Designing a minibinder against an actinomycete F420 reductase

The target is an NADPH-dependent F420 reductase from Actinomycetota, or possibly one domain of it.

Target sequence: MIVATPWEGHAELLATLRDELAGKIVVDCVNPLGFDKKGAYALRPEEGSAAQQAAALLSDSRVTAAFHHLSAVTLEDRQIEKIDTDVLVLGDERAATDTVQALASRLPGARGLYGGRLRNAHQVESLVANLISVNCRYKAHVGLRLSDV

Starting minibinder: GRIHFDENVEFPPFLKKYLRVKKPKGILYMLADLNEELTDEEIKEIMRYVMVFMKDMIEKYYLNN

Modelled complex:
């Protein structure tokens, strides 16, 4: 189950979903961002990351984090047959991350790769701010690719 | 196809089973149910809606404060 929320209201929305999501694999895809005249910047949630906030609120769920860098524009472009992006999948339970990695790999040209435990989700959530800058400078819709894997 | 998300958004029939949009307390969210029974094309289409939703929510909440 993917839960897509804005960062604003993330905690309140997830708290209302606790019973519905109990026992399920949950995928959080939120990138906590702020914007100013200099562009996008990463926020630092009190819990460490959006994913850690989700895990704390959904204590009966198998919480993972993924899809932070998957481009909406690339997915909308029917002329692009292969997404050609690696999807980092984070979580504290191997069986849950394996499941999400397999689903991510179903996207044409994409690979679901293990990206670490949720304690490190902040780094992945925050990287999107850098990718926004790359997209702006190069007029692109970049994704990530890990070499050697 | 630009998609406008609100609590009354209509999905194509095949997607209604897998996508839900709700607006508790005036904040939109989407649930997407991905499973192994879906085809690769169906998964791609669901992920397109999810990622467009996330992009629109960022723009909406930063523009409309």
């Amino acid at each position: 189950m993917i839960v897509a929320t804005p960062w604003e209201g993330h905690a309140e929305l997830l708290a209302t979903l606790r019973d519905e999501l109990a026992g399920k694999i949950v995928v959080d895809c939120v990138n906590p961002l702020g914007f100013d005249k200099k562009g996008a910047y990463a926020l630092r949630p009190e819990e460490g990351s959006a994913a850690q906030q989700a895990a704390a609120l959904l204590s009966d769920s198998r919480v993972t984090a993924a899809f932070h860098h998957l481009s909406a524009v690339t997915l909308e472009d029917r002329q692009i047959e292969k997404i050609d992006t690696d999807v980092l999948v984070l979580g504290d339970e191997r069986a849950a991350t394996d499941t999400v990695q397999a689903l991510a790999s179903r996207l044409p040209g994409a690979r679901g790769l293990y990206g670490g435990r949720l304690r490190n989700a902040h780094q992945v959530e925050s990287l999107v701010a850098n990718l926004i800058s790359v997209n702006c400078r190069y007029k692109a819709h970049v994704g990530l690719r890990l070499s050697d894997v | 196809g630009r998609i406008h998300f609100d609590e009354n958004v209509e999905f194509p029939p095949f997607l209604k089973k897998y996508l839900r949009v709700k607006k508790p307390k005036g904040i939109l969210y989407m649930l997407a149910d991905l499973n192994e029974e879906l085809t690769d094309e169906e998964i791609k289409e669901i992920m397109r809606y999810v990622m467009v939703f996330m992009k629109d929510m960022i723009e909406k909440y930063y523009l409309n404060n």

Every structure and binding outcome described here is a computed prediction, and none has been measured.

Trial 1. The starting design, which serves as the first template, receives Pro24 to Ile, Ala32 to Arg, Phe53 to Tyr and Tyr62 to Val. Binding-wise, the variant is predicted to be severely impaired. In the template, these binder residues respectively touch target Leu13, pair backbones with target Ile2, rest on target Ala4, and meet target Leu33 and Phe35. The variant cannot be placed reliably on the target, so the damage cannot be traced to one mutation.

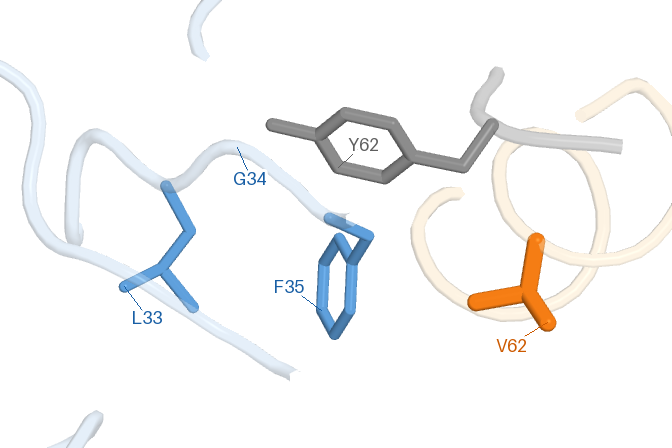
Tyr62 to Val, overlaid on the template's pose near target Leu33 and Phe35, with the old side chain gray, the new one orange and target residues blue. Each close-up shows one of several predicted models, with close polar atoms joined by dashes; some don't hold up in repeat predictions, and the text doesn't count them.

Trial 2. The computed verdict on Pro24 to His, Met30 to Leu and Met47 to Ile is improved binding. On the binder's first strand, His24 extends proline's contact with target Leu13 to Glu12 and Thr16. Leu30 preserves the second strand's backbone hydrogen bond to target Ala4. In the second helix, Ile47 stays on target Phe67 and Leu107 but leaves Ile2, which binder Val50 now covers. The histidine's wider reach may contribute, and all three mutations enter the template.

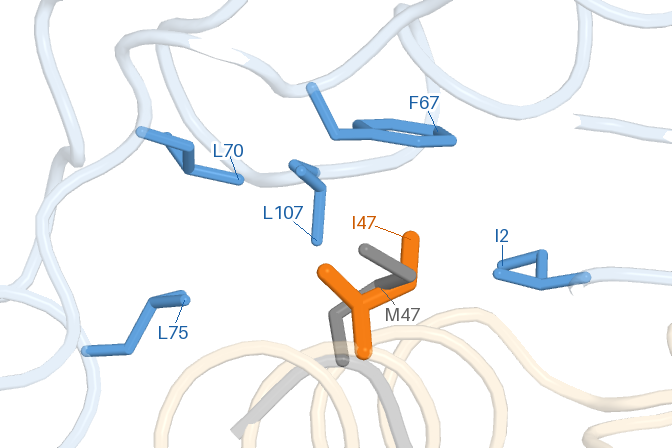
Met47 to Ile among target Ile2, Phe67 and Leu107.

Trial 3. Leu31 to Phe, Arg48 to Leu, Met51 to Tyr and Lys55 to Trp are worth a look, because together they impair predicted binding. Phe31 broadens the strand's contacts, but the helix fares less well. Binder position 48 trades target Leu75 and Glu76 for Val73, Tyr51 gives up methionine's packing on target Leu70, Ala72 and Leu75, and Trp55 leaves target Ala72. Rigid rings may fit this patch less well than flexible chains do.

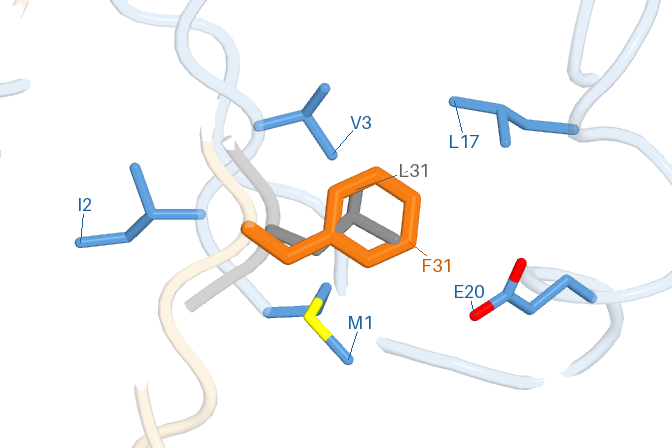
Leu31 to Phe beside target Met1, Val3, Leu17 and Glu20.

Trial 4. With Leu30 to Phe and Leu34 to Ser, the modelled complex is likely looser than with the template. Phe30 keeps the backbone bond to target Ala4 and adds packing there. In the loop after the strand, however, binder Leu34 lay against target Ile2 and Leu103, whereas serine only grazes Leu103. Losing this hydrophobic cover is a plausible cause.

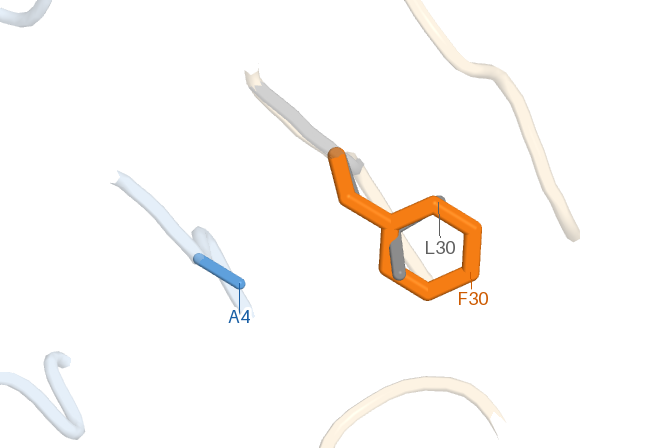
Leu30 to Phe next to target Ala4.

Trial 5. It seems that Glu36 to Pro, Leu38 to Gln, Met51 to Lys and Asp56 to Gln, when placed in the template, are favorable to predicted binding. Both loop positions, 36 and 38, keep their backbone bonds to target Arg106, and position 56 makes no lasting contact before or after. Lys51 retains methionine's packing on target Leu70, Ala72 and Leu75 while adding hydrogen bonds to the backbone of target Phe67 and His68. A greasy stem with a donor tip suits such a site, though its share of the gain is not isolated. All four mutations are carried forward.

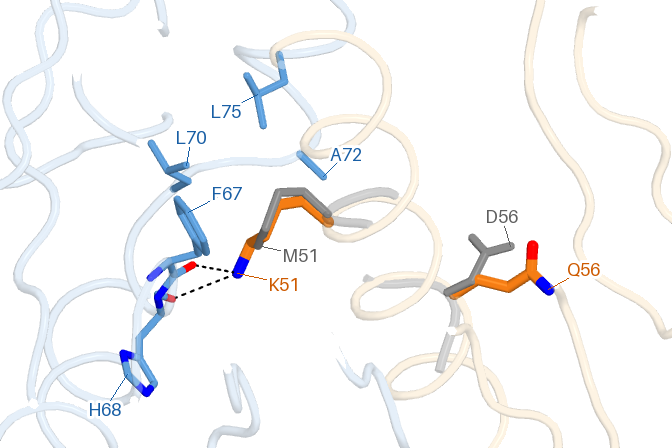
Met51 to Lys and Asp56 to Gln, shown with target Phe67, His68, Leu70, Ala72 and Leu75.

Trial 6. The next variant carries Tyr29 to His, Gln38 to Leu, Ile47 to Leu and Arg48 to His, and its predicted binding is greatly impaired. His29 still touches target Thr5 and Leu13 but no longer reaches Leu17. The other three keep their partners, while binder Lys44, Val52 and Lys55 lose contacts with target Pro108, Glu76 and Ala72, respectively. These scattered changes do not fully explain so large a drop.

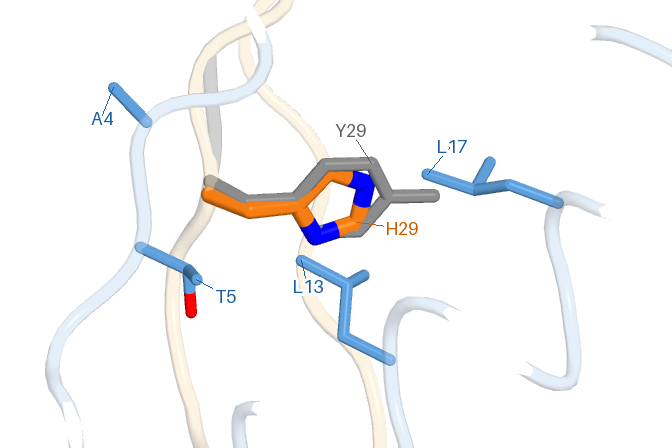
Tyr29 to His near target Thr5, Leu13 and Leu17.

Trial 7. For Leu28 to Asp, Leu31 to Phe and Ile43 to Val, the verdict is essentially unchanged binding in the prediction. Binder position 28 only brushes target Pro6 with either side chain, and Val43 rests on target Arg106 as isoleucine did. Phe31 keeps target Val3 and exchanges Leu17 for Met1, Glu20 and Leu21. Its apparent tolerance here points toward the helix mutations as the trouble in trial 3. The template stays as it is.

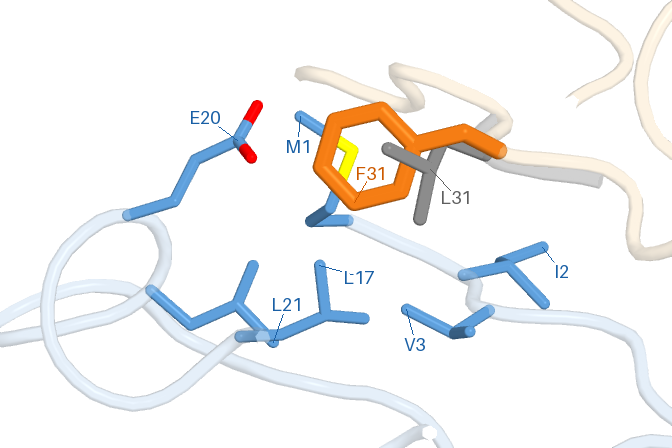
Leu31 to Phe with target Met1, Val3, Leu17, Glu20 and Leu21.

Trial 8. Asp40 to Ile, Val52 to Thr and Met54 to Gln merit attention, since the set is predicted to weaken binding. Ile40 gives up a salt bridge with target Arg106 for packing on Pro108, and Thr52 loses valine's contact with target Glu76. Binder Met54 nestled among target Ala4, Thr5, Cys29 and Val30, where glutamine offers only a hydrogen bond to the Cys29 backbone. That bond probably repays little of the cost of putting a polar group in a largely nonpolar site.

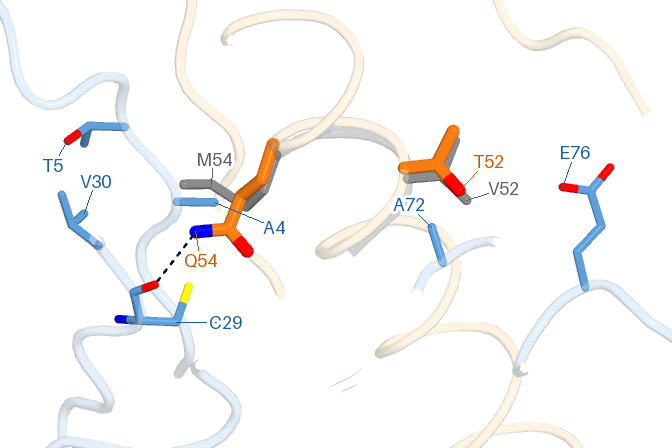
Met54 to Gln and Val52 to Thr, shown with target Ala4, Cys29, Val30, Ala72 and Glu76.

Trial 9. The binder bearing Val50 to Phe, Tyr61 to Trp and Tyr62 to Trp is expected to form a looser complex than the template does. Phe50 adds target Cys29 and Phe67 to valine's contact with Ile2. Trp61 moves from target Pro6 to Glu8, and Trp62 remains on target Phe35. The contacts give no clear reason for the decline, although crowding by the larger side chains is possible.

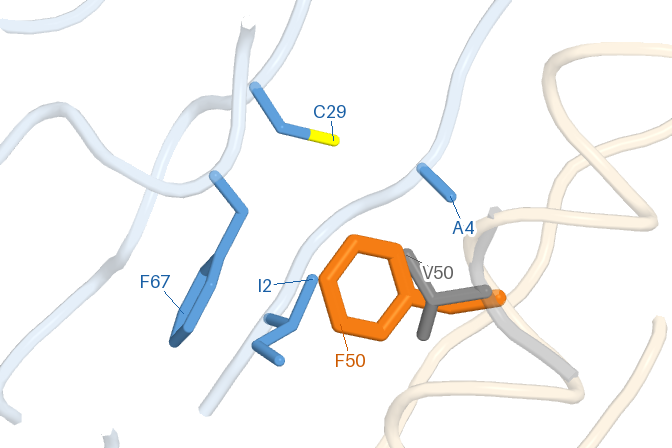
Val50 to Phe among target Ile2, Cys29 and Phe67.

Trial 10. Arg20 to Ala, Ile27 to Lys and Ile47 to Leu together seem inconsequential for predicted binding, and are not kept. Ala20 forfeits the salt bridge with target Glu20, and Lys27 keeps target Glu8 but loses Pro6. Leu47 adds target Leu70 to Phe67 and Leu107. Either the losses are minor or new packing offsets them, and leucine at 47 now looks an unlikely sole cause of the drop in trial 6.

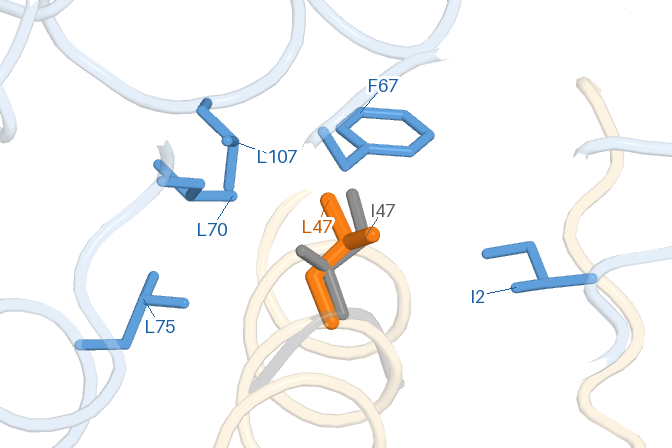
Ile47 to Leu against target Phe67, Leu70 and Leu107.

Trial 11. In terms of binding, the variant with Leu28 to Phe, Arg48 to Gln and Lys51 to Phe is computed to be impaired. Binder position 28 remains marginal. Gln48 loses arginine's packing on target Leu75 and Glu76, while Phe51 stays on target Leu70 and Leu75 but cannot donate lysine's hydrogen bonds. New salt bridges from binder Lys44 and Glu45 to target Glu81 and Arg78, respectively, apparently fail to compensate.

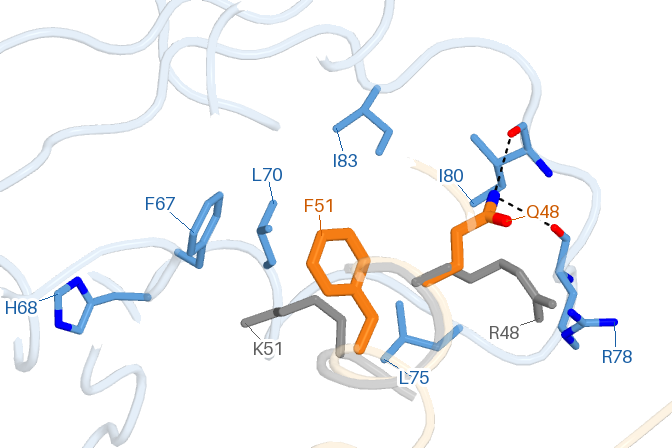
Lys51 to Phe and Arg48 to Gln near target Phe67, His68, Leu70, Leu75 and Arg78.

Trial 12. The predicted verdict on Lys44 to Leu and Leu63 to Phe is little change in binding, and the template stands. Leu44 lies on target Leu107 and Pro108 just as lysine did, suggesting that this helix position works through its hydrocarbon portion and needs no charge. Near the binder's C-terminus, Phe63 reaches target Phe35 where leucine had no stable partner, without evident benefit.

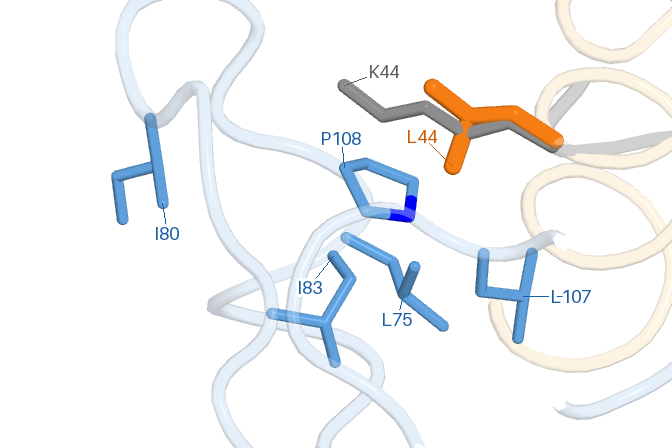
Lys44 to Leu beside target Leu107 and Pro108.

Trial 13. Leu34 to Asp and Asp40 to Lys are instructive, because the pair reduces modelled binding. Asp34 bonds to the backbone of target Met1 and still touches Leu103, but abandons Ile2. Lys40 replaces the salt bridge to target Arg106 with a faint contact between like charges. Both mutations echo earlier losses, in trials 4 and 8, which supports keeping binder position 34 hydrophobic and position 40 acidic.

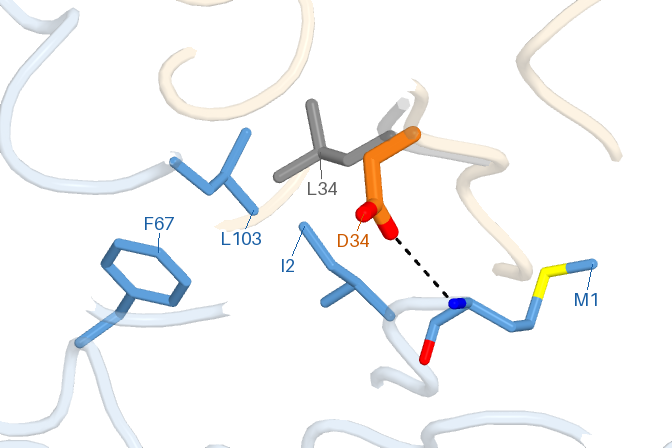
Leu34 to Asp near target Met1, Ile2 and Leu103.

Trial 14. The complex with Arg20 to Lys and Lys44 to Arg is likely no different in predicted strength, so neither is adopted. Lys20 does not sustain the salt bridge to target Glu20, again hinting that this bridge is dispensable. Arg44 keeps target Leu107 and trades packing on Pro108 for a hydrogen bond to the backbone of target Ile80, seemingly an even exchange.

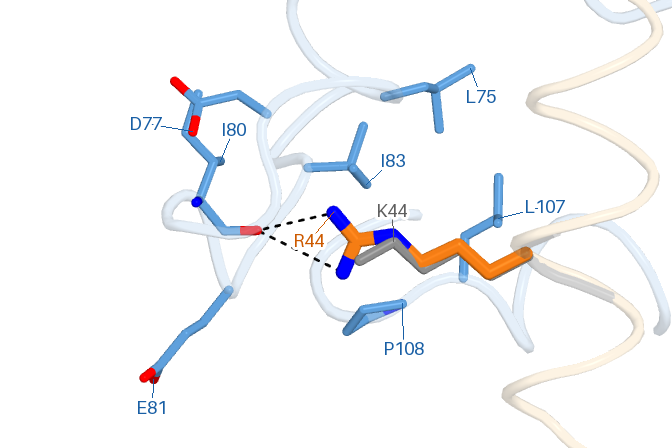
Lys44 to Arg with target Ile80, Leu107 and Pro108.

Trial 15. Placed in the template, Lys51 to Arg and Tyr61 to Lys appear neutral for predicted binding, and are set aside. Arg51 reproduces lysine's contacts and adds a bond to the backbone of target Leu70, consistent with a site that accepts either long, flexible donor. Lys61 exchanges tyrosine's packing on target Pro6 for a salt bridge with target Glu8.

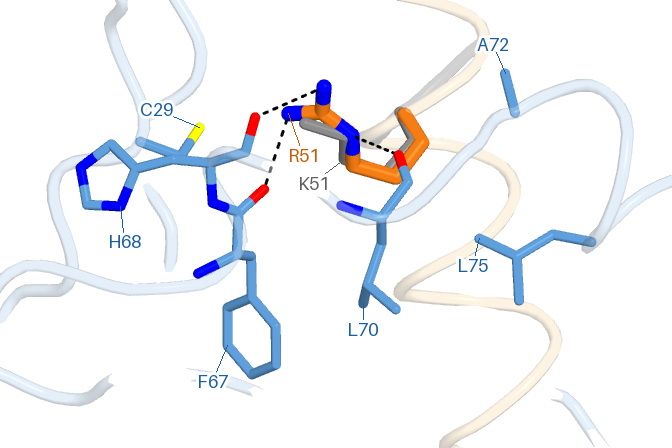
Lys51 to Arg beside target Phe67, His68, Leu70, Ala72 and Leu75.

Trial 16. Binding-wise, the variant with Arg2 to Asn and Lys44 to Tyr is predicted to be improved. Binder position 2 has no persistent target contact in either form, making Tyr44 the likelier contributor. Its ring keeps target Leu107 and Pro108 and adds Leu75 and Ile83, and the residue also hydrogen bonds to the Leu75 backbone. Leucine offered only the original packing, and arginine a bond at the expense of packing, whereas tyrosine gains on both fronts. Both mutations join the template.

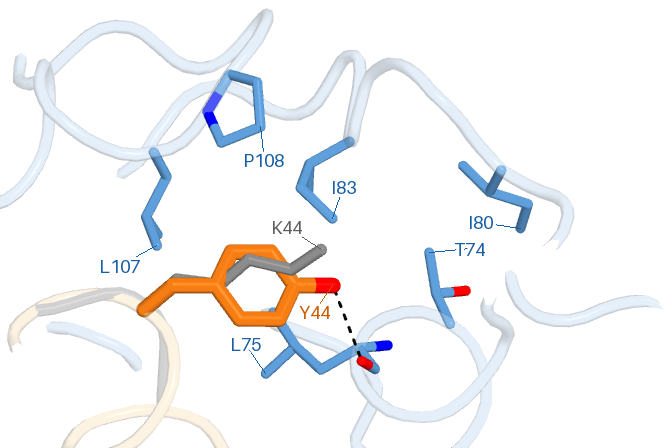
Lys44 to Tyr among target Leu75, Ile83, Leu107 and Pro108.

Trial 17. The computed verdict on Leu30 to Arg, Leu31 to Phe, Thr39 to Ile and Ile58 to Ala is sharply reduced binding. No dependable bound arrangement emerges, so only the old contacts can guide interpretation. Phe31 was tolerated in trial 7, and binder Thr39 hardly touched target Arg106. Suspicion falls more on placing a charge at position 30, in the strand paired with target Ala4, and on removing the side chain that covered target Phe35.

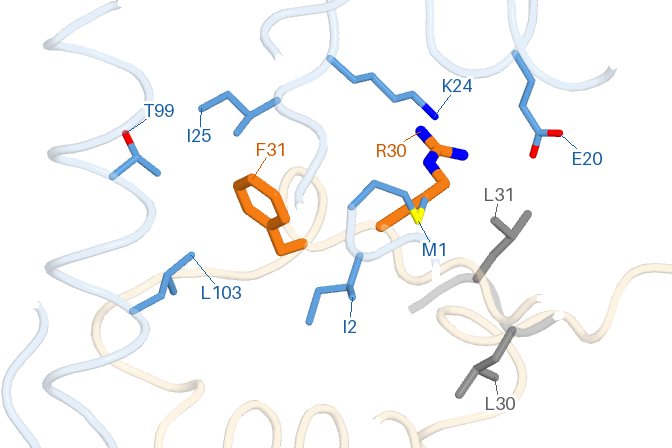
Leu31 to Phe and Leu30 to Arg, overlaid on the template's pose near target Met1, Ile2 and Glu20.

Trial 18. Lys25 to Phe and Phe53 to Trp deserve a look, as they are predicted to impair binding. In the loop between the binder's strands, Phe25 loses both lysine's packing and its salt bridge with target Glu12. Trp53 keeps phenylalanine's contact with target Ala4 and adds a bond to its backbone. The lost ion pair is the more visible explanation, though the larger ring may also carry a cost.

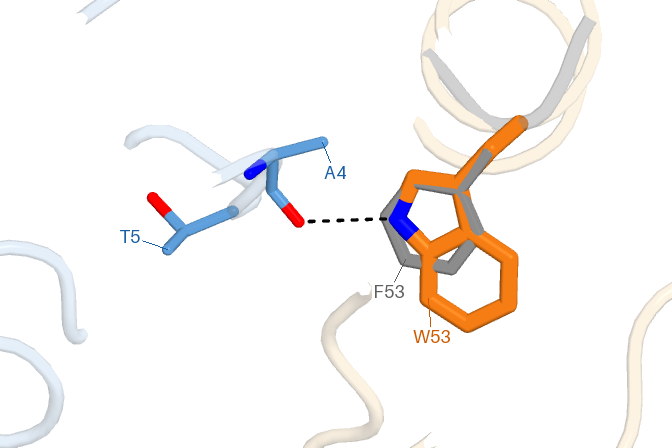
Phe53 to Trp next to target Ala4 and Thr5.

The best design overall is the template from trial 16, which combines the mutations of trials 2, 5 and 16. It is predicted to bind far better than the starting design, with a confidently modelled interface.

Final minibinder: GNIHFDENVEFPPFLKKYLRVKKHKGILYLLADLNPEQTDEEIYEIIRYVKVFMKQMIEKYYLNN

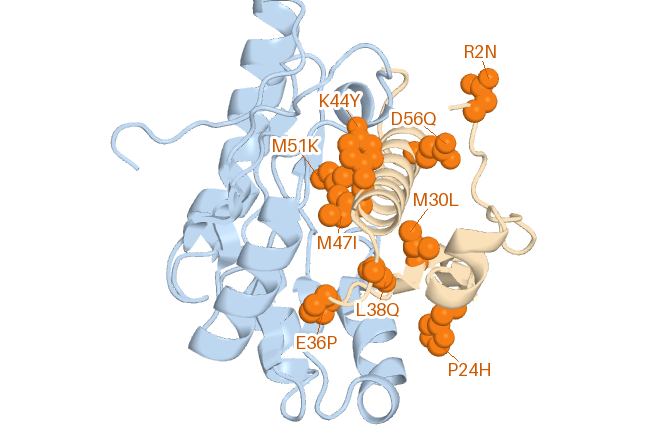
The final complex, with the target pale blue, the binder pale orange and the side chains that differ from the start as orange spheres.

The predictions favor a binder that pairs a strand with the target's first strand and lays a helix over the neighboring hydrophobic surface. Binder Leu30 and Ala32 supply the backbone bonds to target Ala4 and Ile2, with Tyr29 and His24 covering the target helix around Leu13. Nonpolar side chains are preferred at binder position 34, against target Ile2 and Leu103, at 47, against target Phe67 and Leu107, and at 54, against target Ala4 and Val30. Binder Ile58 and Tyr62 cover target Phe35.

Around target Leu75, the preference is for side chains that both pack and hydrogen bond to the target backbone: tyrosine at binder position 44, and lysine or arginine at 51. The favored charges are binder Asp40 opposite target Arg106, Lys25 opposite target Glu12, and Arg48 opposite target Glu76.

The predictions argue against polar residues at binder positions 34 and 54, aromatic rings at 51, replacement of Asp40 or Arg48, and arginine at the strand-pairing positions 30 and 32. They also give no support to enlarging Val50 or Phe53. Because every trial changes several residues, these preferences remain inferences, firmest where they recur across trials.